# Fitting a nanobody to the toxin YoeB

The surface covered on YoeB, a toxin from Clostridia, joins a helix rich in lysine and arginine to a short helix and loop with exposed backbone. The binder is a nanobody that meets it with both framework and CDR loops. Every structure and outcome here comes from a model, so the effects are plausible predictions that no measurement has checked.

Target: MKLEYENPSVEKHFNDFNLMNRKIGKDLTRTTKKRHDQLKAAVNFSIYLSTGLGKPHPLYGNLKGCYWISITGNVRLVVEPDAENLDPASLKKCDSVIIKGVMDYHGQKHEWLIP

Starting nanobody: QVQLVESGGGLVQAGGSLRLSCAASGNLSKYKVVGWYRQTPGSQRELVATILRKDGKFAGNTNYVDSVKGRFTISGDNAKNTVYLQMSSLKPEDTAVYYCNLESYEDDGFGFSDYWGQGTQVTVSS

In silico complex, binder last:
């Protein structure tokens, strides 16, 4: 899929994994890059979901329309499919996704590690 | 701990076939994704194919990168806890070290374990 980024800070880290290593460490970066490459390889978002990679889960509330994808432990890649809605038919047509960032979900607290 | 053992690599002529095997020991959860990746010197590992194992069995959810579609088939054997990559119509650009990767997800929805094999060399001569 075509990958877009929520803002320049997110784009900078996803275009320079050495910079990402310095910000979040080697282990998180390795899996984050793996998820990034998996999203890039999938022809549409419905196909990505069918892989089961990262155990994708839809989000609600202020992140409605987004999915989180497991990186490790409590760390998630947050993405928004560029689609009209989240219905199966729309996701089969969805060939673009927006990378929102990397989030640490610890208890009830959410913290953005990227941006 | 989960251990992954790849086998079936080797030297083959273009147009030939190989079958890679990834045998997993240990079964940490009922939700797993098994993938084949490949790497050439100086490049990063790239995804080749994935298969989903859910509720203790392979669910038939398979995915491929475009460059291998119609030539490679990923499958699983539940009894042997083994995943196969059947490679056909091999091309010189398929030459790489092939790695098996297993992502095993905990039932509580928190975290997962990421395991890699040591890799098996596939060389396709023209």
């Amino acid at each position: 899929m075509k990958l877009e980024y929520e803002n320049p800070s997110v784009e900078k880290h996803f275009n320079d994994f050495n910079l990402m290593n310095r910000k979040i460490g080697k282990d998180l970066t390795r899996t984050t890059k793996k998820r990034h490459d998996q999203l890039k390889a999938a022809v549409n978002f419905s196909i990505y979901l069918s892989t089961g990679l990262g155990k994708p889960h839809p989000l609600y509330g202020n992140l409605k329309g987004c999915y989180w994808i497991s990186i490790t432990g409590n760390v998630r890649l947050v993405v928004e499919p560029d689609a009209e809605n989240l219905d199966p038919a729309s996701l089969k047509k969805c060939d673009s996704v927006i990378i929102k960032g990397v989030m640490d979900y610890h208890g009830q607290k959410h913290e953005w590690l990227i941006p | 701990q989960v251990q992954l053992v790849e086998s079936g690599g080797g030297l083959v002529q273009a147009g030939g076939s190989l079958r890679l095997s990834c045998a997993a020991s240990g079964n940490l959860s009922k939700y797993k994704v098994v993938g084949w990746y490949r790497q050439t010197p100086g490049s990063q590992r790239e995804l080749v194919a994935t298969i989903l194992r859910k509720d203790g069995k392979f669910a038939g959810n398979t995915n491929y990168v475009d460059s291998v579609k119609g030539r490679f088939t990923i499958s699983g054997d539940n009894a042997k806890n083994t995943v196969y990559l059947q490679m056909s119509s091999l091309k010189p650009e398929d030459t790489a070290v092939y790695y098996c990767n297993l992502e095993s997800y905990e039932d509580d929805g928190f975290g997962f374990s990421d395991y890699w094999g040591q890799g098996t060399q596939v060389t396709v001569s023209s």

Numbering runs sequentially along each chain and follows no antibody scheme. All mutations are in the binder, and each mutant is built on and compared with the running best, initially the starting nanobody.

## 1. K32Y

Q: Binder Lys32, in CDR1, has no lasting contact with the target. Can K32Y matter?

A: It is predicted to boost binding and becomes the running best. Tyr32 makes no lasting contact either, but binder Leu52 now rests on target Gly52, suggesting an indirect effect on loop placement.

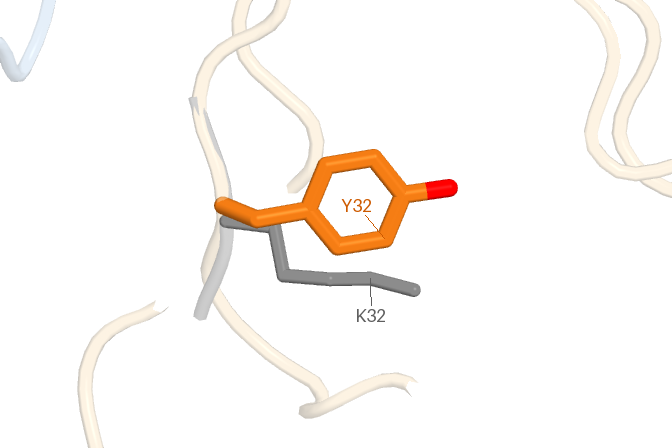
K32Y, with no target residue near enough to draw; close-ups show old side chains in gray, new ones in orange and target residues in blue. Each close-up shows one of several predicted models, with close polar atoms joined by dashes; only those that persist from model to model count as bonds in the text.

## 2. E103R/Y105F

Q: In CDR3, Glu103 forms salt bridges with target Lys34 and Arg35 and hydrogen-bonds to Gln38. Binder Tyr105 hydrogen-bonds to target Arg35 and the Gly54 backbone, and lies against Gly54 and Lys55. What does E103R/Y105F do?

A: Predicted affinity falls sharply, and the mutant is dropped. The model cannot place it reliably. Arginine would face like charges and phenylalanine lacks tyrosine's hydroxyl, so either could contribute.

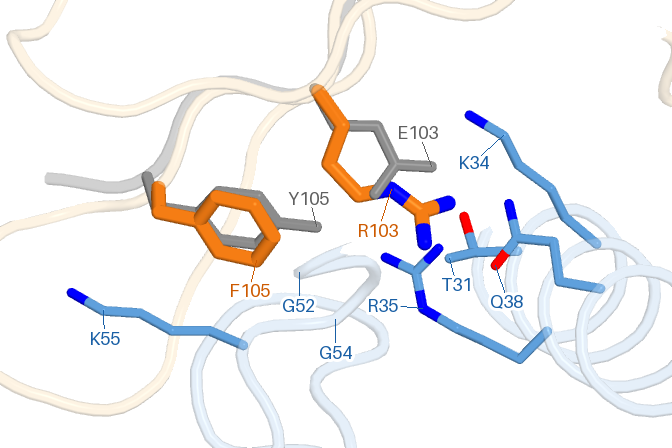
E103R/Y105F overlaid on the earlier pose, near target Lys34, Arg35, Gln38 and Gly54.

## 3. Y105T

Q: Binder Tyr105 still reaches target Arg35, Gly54 and Lys55. How does the smaller side chain of Y105T fare?

A: Predicted affinity rises, and Y105T is kept. Thr105 nestles against target Gly52 and Leu53. The backbones of framework Arg45 and Leu47 gain hydrogen bonds to target Lys33 and Asp37, respectively, while CDR1 loses contacts with target Gly52 and Lys55. Removing the ring probably lets the nanobody settle differently.

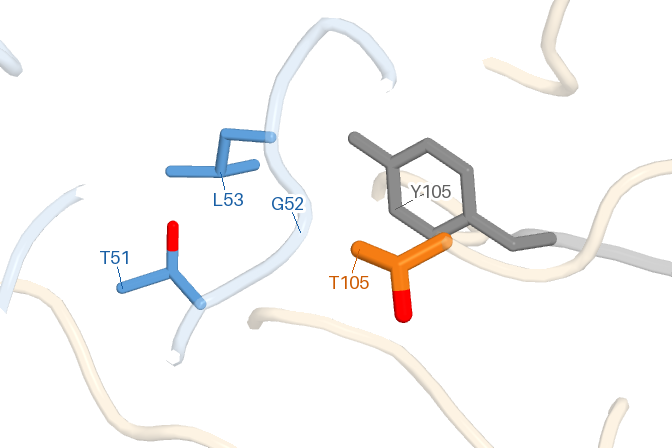
Y105T beside target Thr51, Gly52 and Leu53, with the old binder overlaid on the new pose.

## 4. D108F/D114Y

Q: In CDR3, Asp108 only grazes target Lys55, while Asp114 forms a salt bridge with target Lys34. What follows when D108F/D114Y makes both aromatic?

A: The modelled interface deteriorates severely, leaving no dependable pose, so neither mutation stays. Losing the bridge to Lys34 is a plausible cause, though D108F may share the blame.

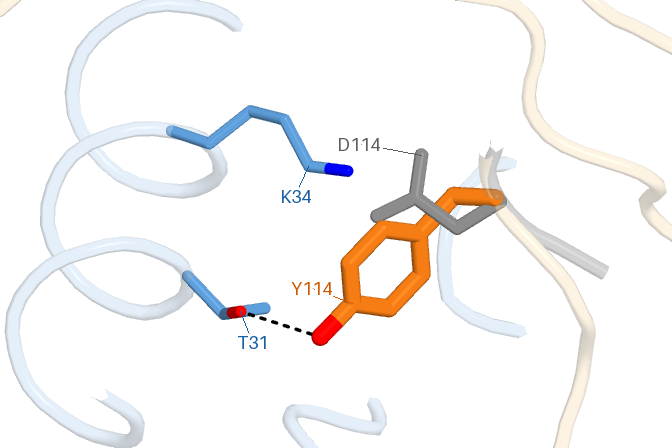
D114Y near target Thr31 and Lys34.

## 5. Y31P/E106G

Q: Binder Tyr31, in CDR1, no longer touches the target steadily. Glu106, in CDR3, hydrogen-bonds through its backbone to target Lys55. Where does Y31P/E106G lead?

A: Predicted affinity is higher, and both mutations carry forward. Pro31 stays out of steady contact and Gly106 keeps the backbone bond, so contacts do not explain the gain. Proline restricts a backbone and glycine loosens it, and either might favor a better loop shape.

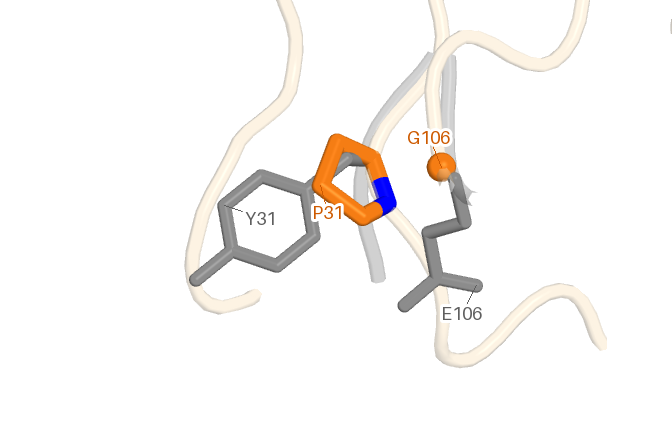
Y31P/E106G, with no target residue within drawing range.

## 6. L52F/G106D

Q: Leu52, in CDR2, brushes target Ser50 and Thr51, and binder Gly106 holds the backbone bond to target Lys55. What comes of L52F/G106D?

A: The pair is predicted to diminish binding greatly and is discarded. Phe52 brushes the same residues, and Asp106 makes no steady contact. Binder Asp107 gains a salt bridge with target Lys55, which apparently cannot compensate. This mutant alone cannot separate the two mutations' effects.

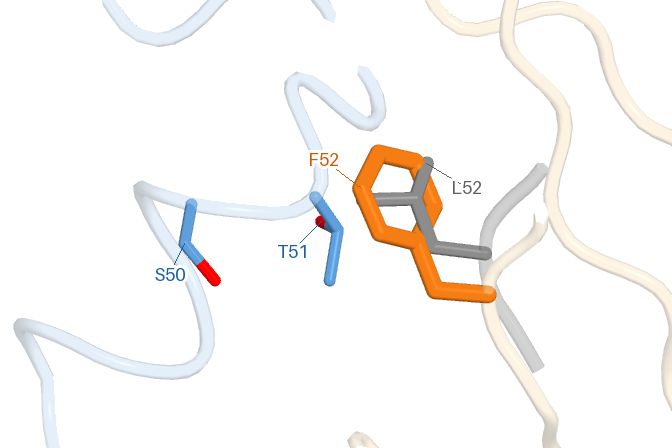
L52F beside target Ser50 and Thr51.

## 7. D107S

Q: In the running best, CDR3's Asp107 has only slight contact with target Lys55. What happens when D107S removes its charge?

A: Predicted affinity is essentially unchanged, and the running best stands. Ser107 touches Lys55 just as lightly, and binder Gly106 loses its bond to that lysine. Neither the charge nor that bond seems to count for much.

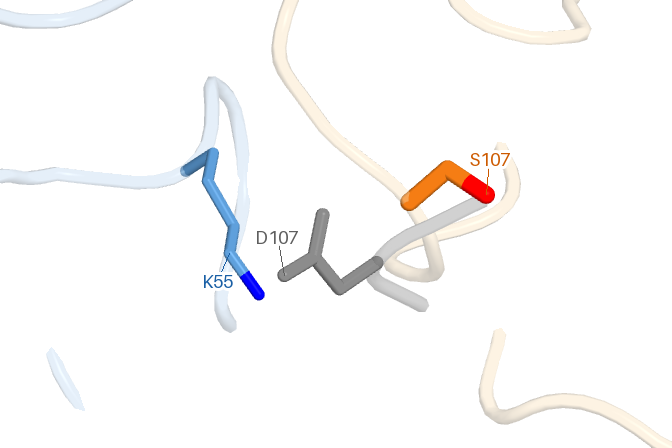
D107S next to target Lys55.

## 8. N101L

Q: Asn101, in CDR3, hydrogen-bonds to target Lys34. How does N101L, similar in size but nonpolar, compare?

A: Predicted affinity is lower, so Asn101 stays. Leu101 hardly meets Lys34. Binder Thr105 gains packing on target Thr51, but binder Leu47 loses its backbone bond to target Asp37. The likely cost is that leucine cannot accept lysine's hydrogen bond.

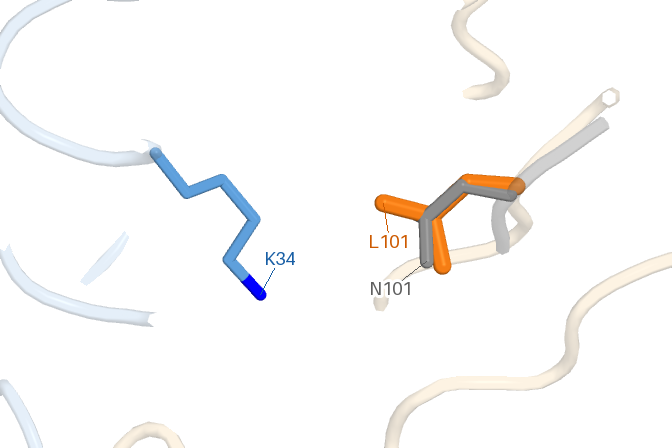
N101L next to target Lys34.

## 9. E103L

Q: Binder Glu103 pairs with target Lys34 and Arg35 and also leans on target Leu53. What is the effect of the hydrophobic E103L?

A: It is predicted to diminish binding drastically and is set aside. No trustworthy pose emerges. Leucine might suit Leu53, but it offers the basic residues no countercharge. Together with the earlier arginine mutant, this suggests that the negative charge is central.

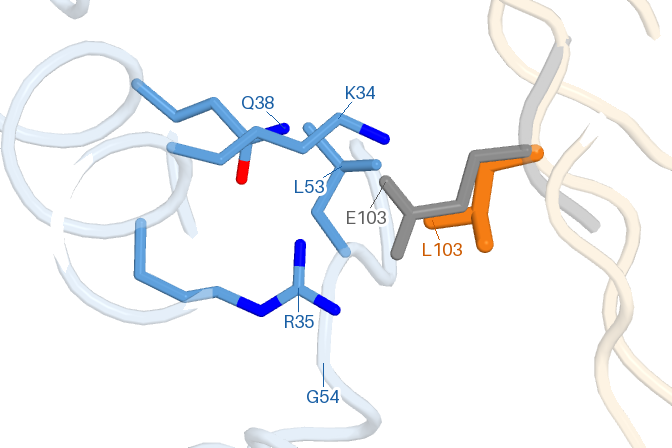
E103L overlaid on the earlier pose, near target Lys34, Arg35, Gln38 and Leu53.

## 10. F110G/F112W

Q: In CDR3, Phe110 has no stable contact, and Phe112 skims target Thr31, Arg35 and Ile71. What does F110G/F112W bring?

A: The modelled interface improves, making this the running best. Gly110 has no stable contact, and Trp112 only skims Thr31 and Arg35. Farther off, binder Thr105 now hydrogen-bonds to the backbone of target Thr51, Gly52 and Leu53, while binder Gly106 releases target Lys55. CDR3 seems to have reseated, though neither mutation can be credited alone.

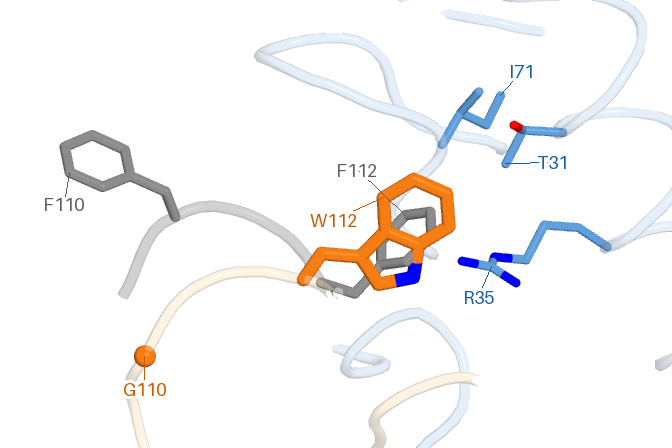
F110G/F112W near target Thr31, Arg35 and Ile71.

## 11. S104Q

Q: Ser104, between Glu103 and Thr105 in CDR3, makes no sustained target contact. What does the longer side chain of S104Q do?

A: Predicted affinity falls, and serine is retained. Gln104 finds no partner, and binder Thr105 loses its bonds to the backbone of target Gly52 and Leu53. The extra bulk may nudge the loop out of position.

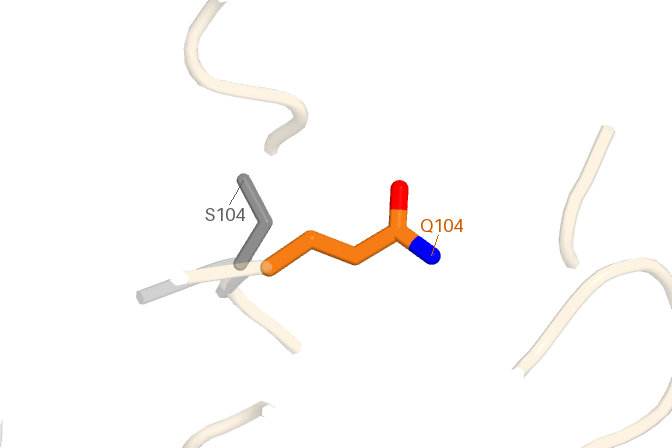
S104Q, with no target residue close enough to show.

## 12. G106D

Q: Binder Gly106 now shares a backbone-to-backbone hydrogen bond with target Gly52. How does G106D do alone?

A: The modelled interface deteriorates, so Gly106 stays. Asp106 has no lasting contact. Binder Thr105 trades its bonds to target Thr51 and Gly52 for packing on Thr51 and Leu53, and binder Glu103 loses its bond to target Gln38. Binder Asp107 gains packing on target Lys55. Glycine probably permits the close approach that this loop arrangement needs.

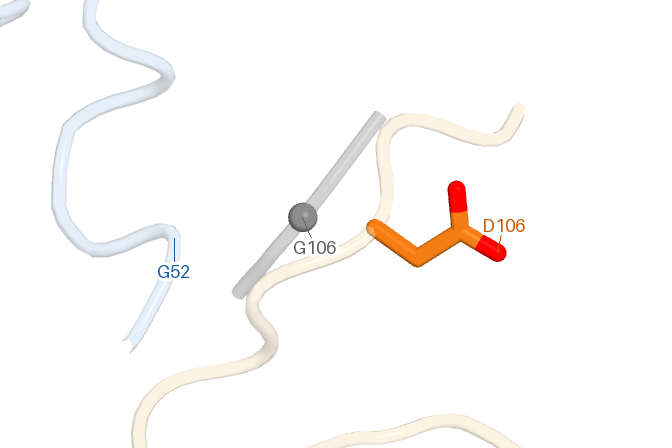
G106D beside target Gly52.

## 13. L52F

Q: Binder Leu52 still lightly touches target Ser50 and Thr51. And what of L52F by itself?

A: This mutation is predicted to diminish binding and is not kept. Phe52 grazes only Thr51. Binder Thr105 gains packing on target Thr51 and Leu53 but loses its bond to target Gly52. Framework Tyr37 and Asn61 lose their bonds to target Gln38 and Ser50, respectively. The ring may shift the fit without adding useful contact of its own.

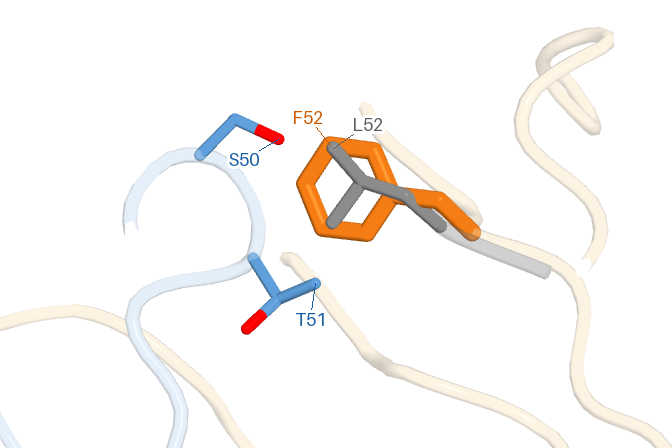
L52F near target Ser50 and Thr51.

## 14. L52Y/G106L

Q: With binder Leu52 at the edge of target Ser50 and Thr51, and binder Gly106 bonded to target Gly52, what does L52Y/G106L yield?

A: Predicted affinity is much lower, and the running best holds. Tyr52 makes the same faint contacts, and Leu106 makes no steady ones. Binder Trp112 reaches target Ser70, but binder Thr105 loses its bonds to target Gly52 and Leu53. Bulk at either position could be unseating CDR3.

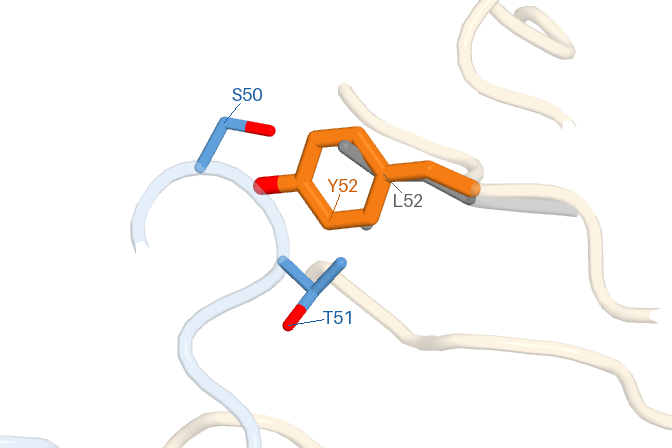
L52Y near target Ser50 and Thr51.

## 15. N101K

Q: Binder Asn101 keeps its hydrogen bond to target Lys34. What about the longer, charged side chain of N101K?

A: Predicted affinity falls steeply, and the mutation is rejected. The model finds no convincing pose. Like leucine, lysine cannot accept the bond from Lys34, and charge repulsion may explain the heavier penalty.

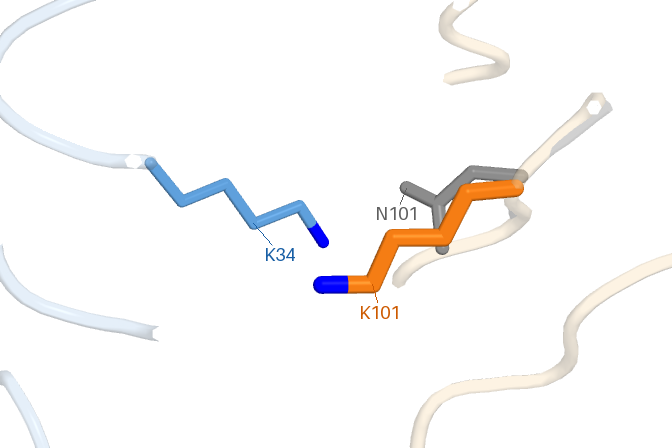
N101K overlaid on the earlier pose, next to target Lys34.

## What this surface asks of a binder

The overall best is mutant 10, carrying Y31P/K32Y/Y105T/E106G/F110G/F112W. Its interface is modelled with confidence, and its predicted affinity is much higher than the starting nanobody's.

Final nanobody: QVQLVESGGGLVQAGGSLRLSCAASGNLSKPYVVGWYRQTPGSQRELVATILRKDGKFAGNTNYVDSVKGRFTISGDNAKNTVYLQMSSLKPEDTAVYYCNLESTGDDGGGWSDYWGQGTQVTVSS

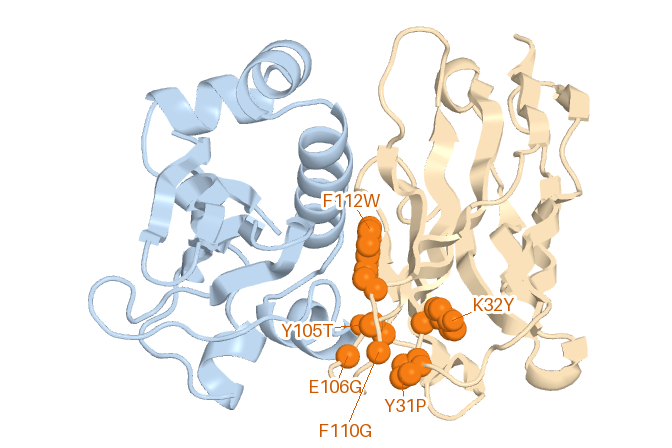
The final complex, with the target pale blue, the binder pale orange and side chains that differ from the start as orange spheres.

At the basic helix, the predictions favor acids and hydrogen-bond acceptors. Binder Glu103 pairs with target Lys34 and Arg35, and binder Asn101 and Asp114 also engage Lys34, although Asp114 was never mutated alone. Framework Tyr37, Gln44, Arg45, Leu47 and Trp116, all untested, line the target's Lys33 to Gln38 stretch.

At the target's Thr51 to Leu53 backbone, the predictions favor small binder residues: threonine at 105 and glycine at 106 for hydrogen bonding, with a compact serine at 104 beside them.

They weigh against positive or hydrophobic side chains at binder 101 and 103, an aromatic ring at binder 52, and added bulk at 104 or 106. A new salt bridge to target Lys55 appears to be no substitute for a well-seated CDR3.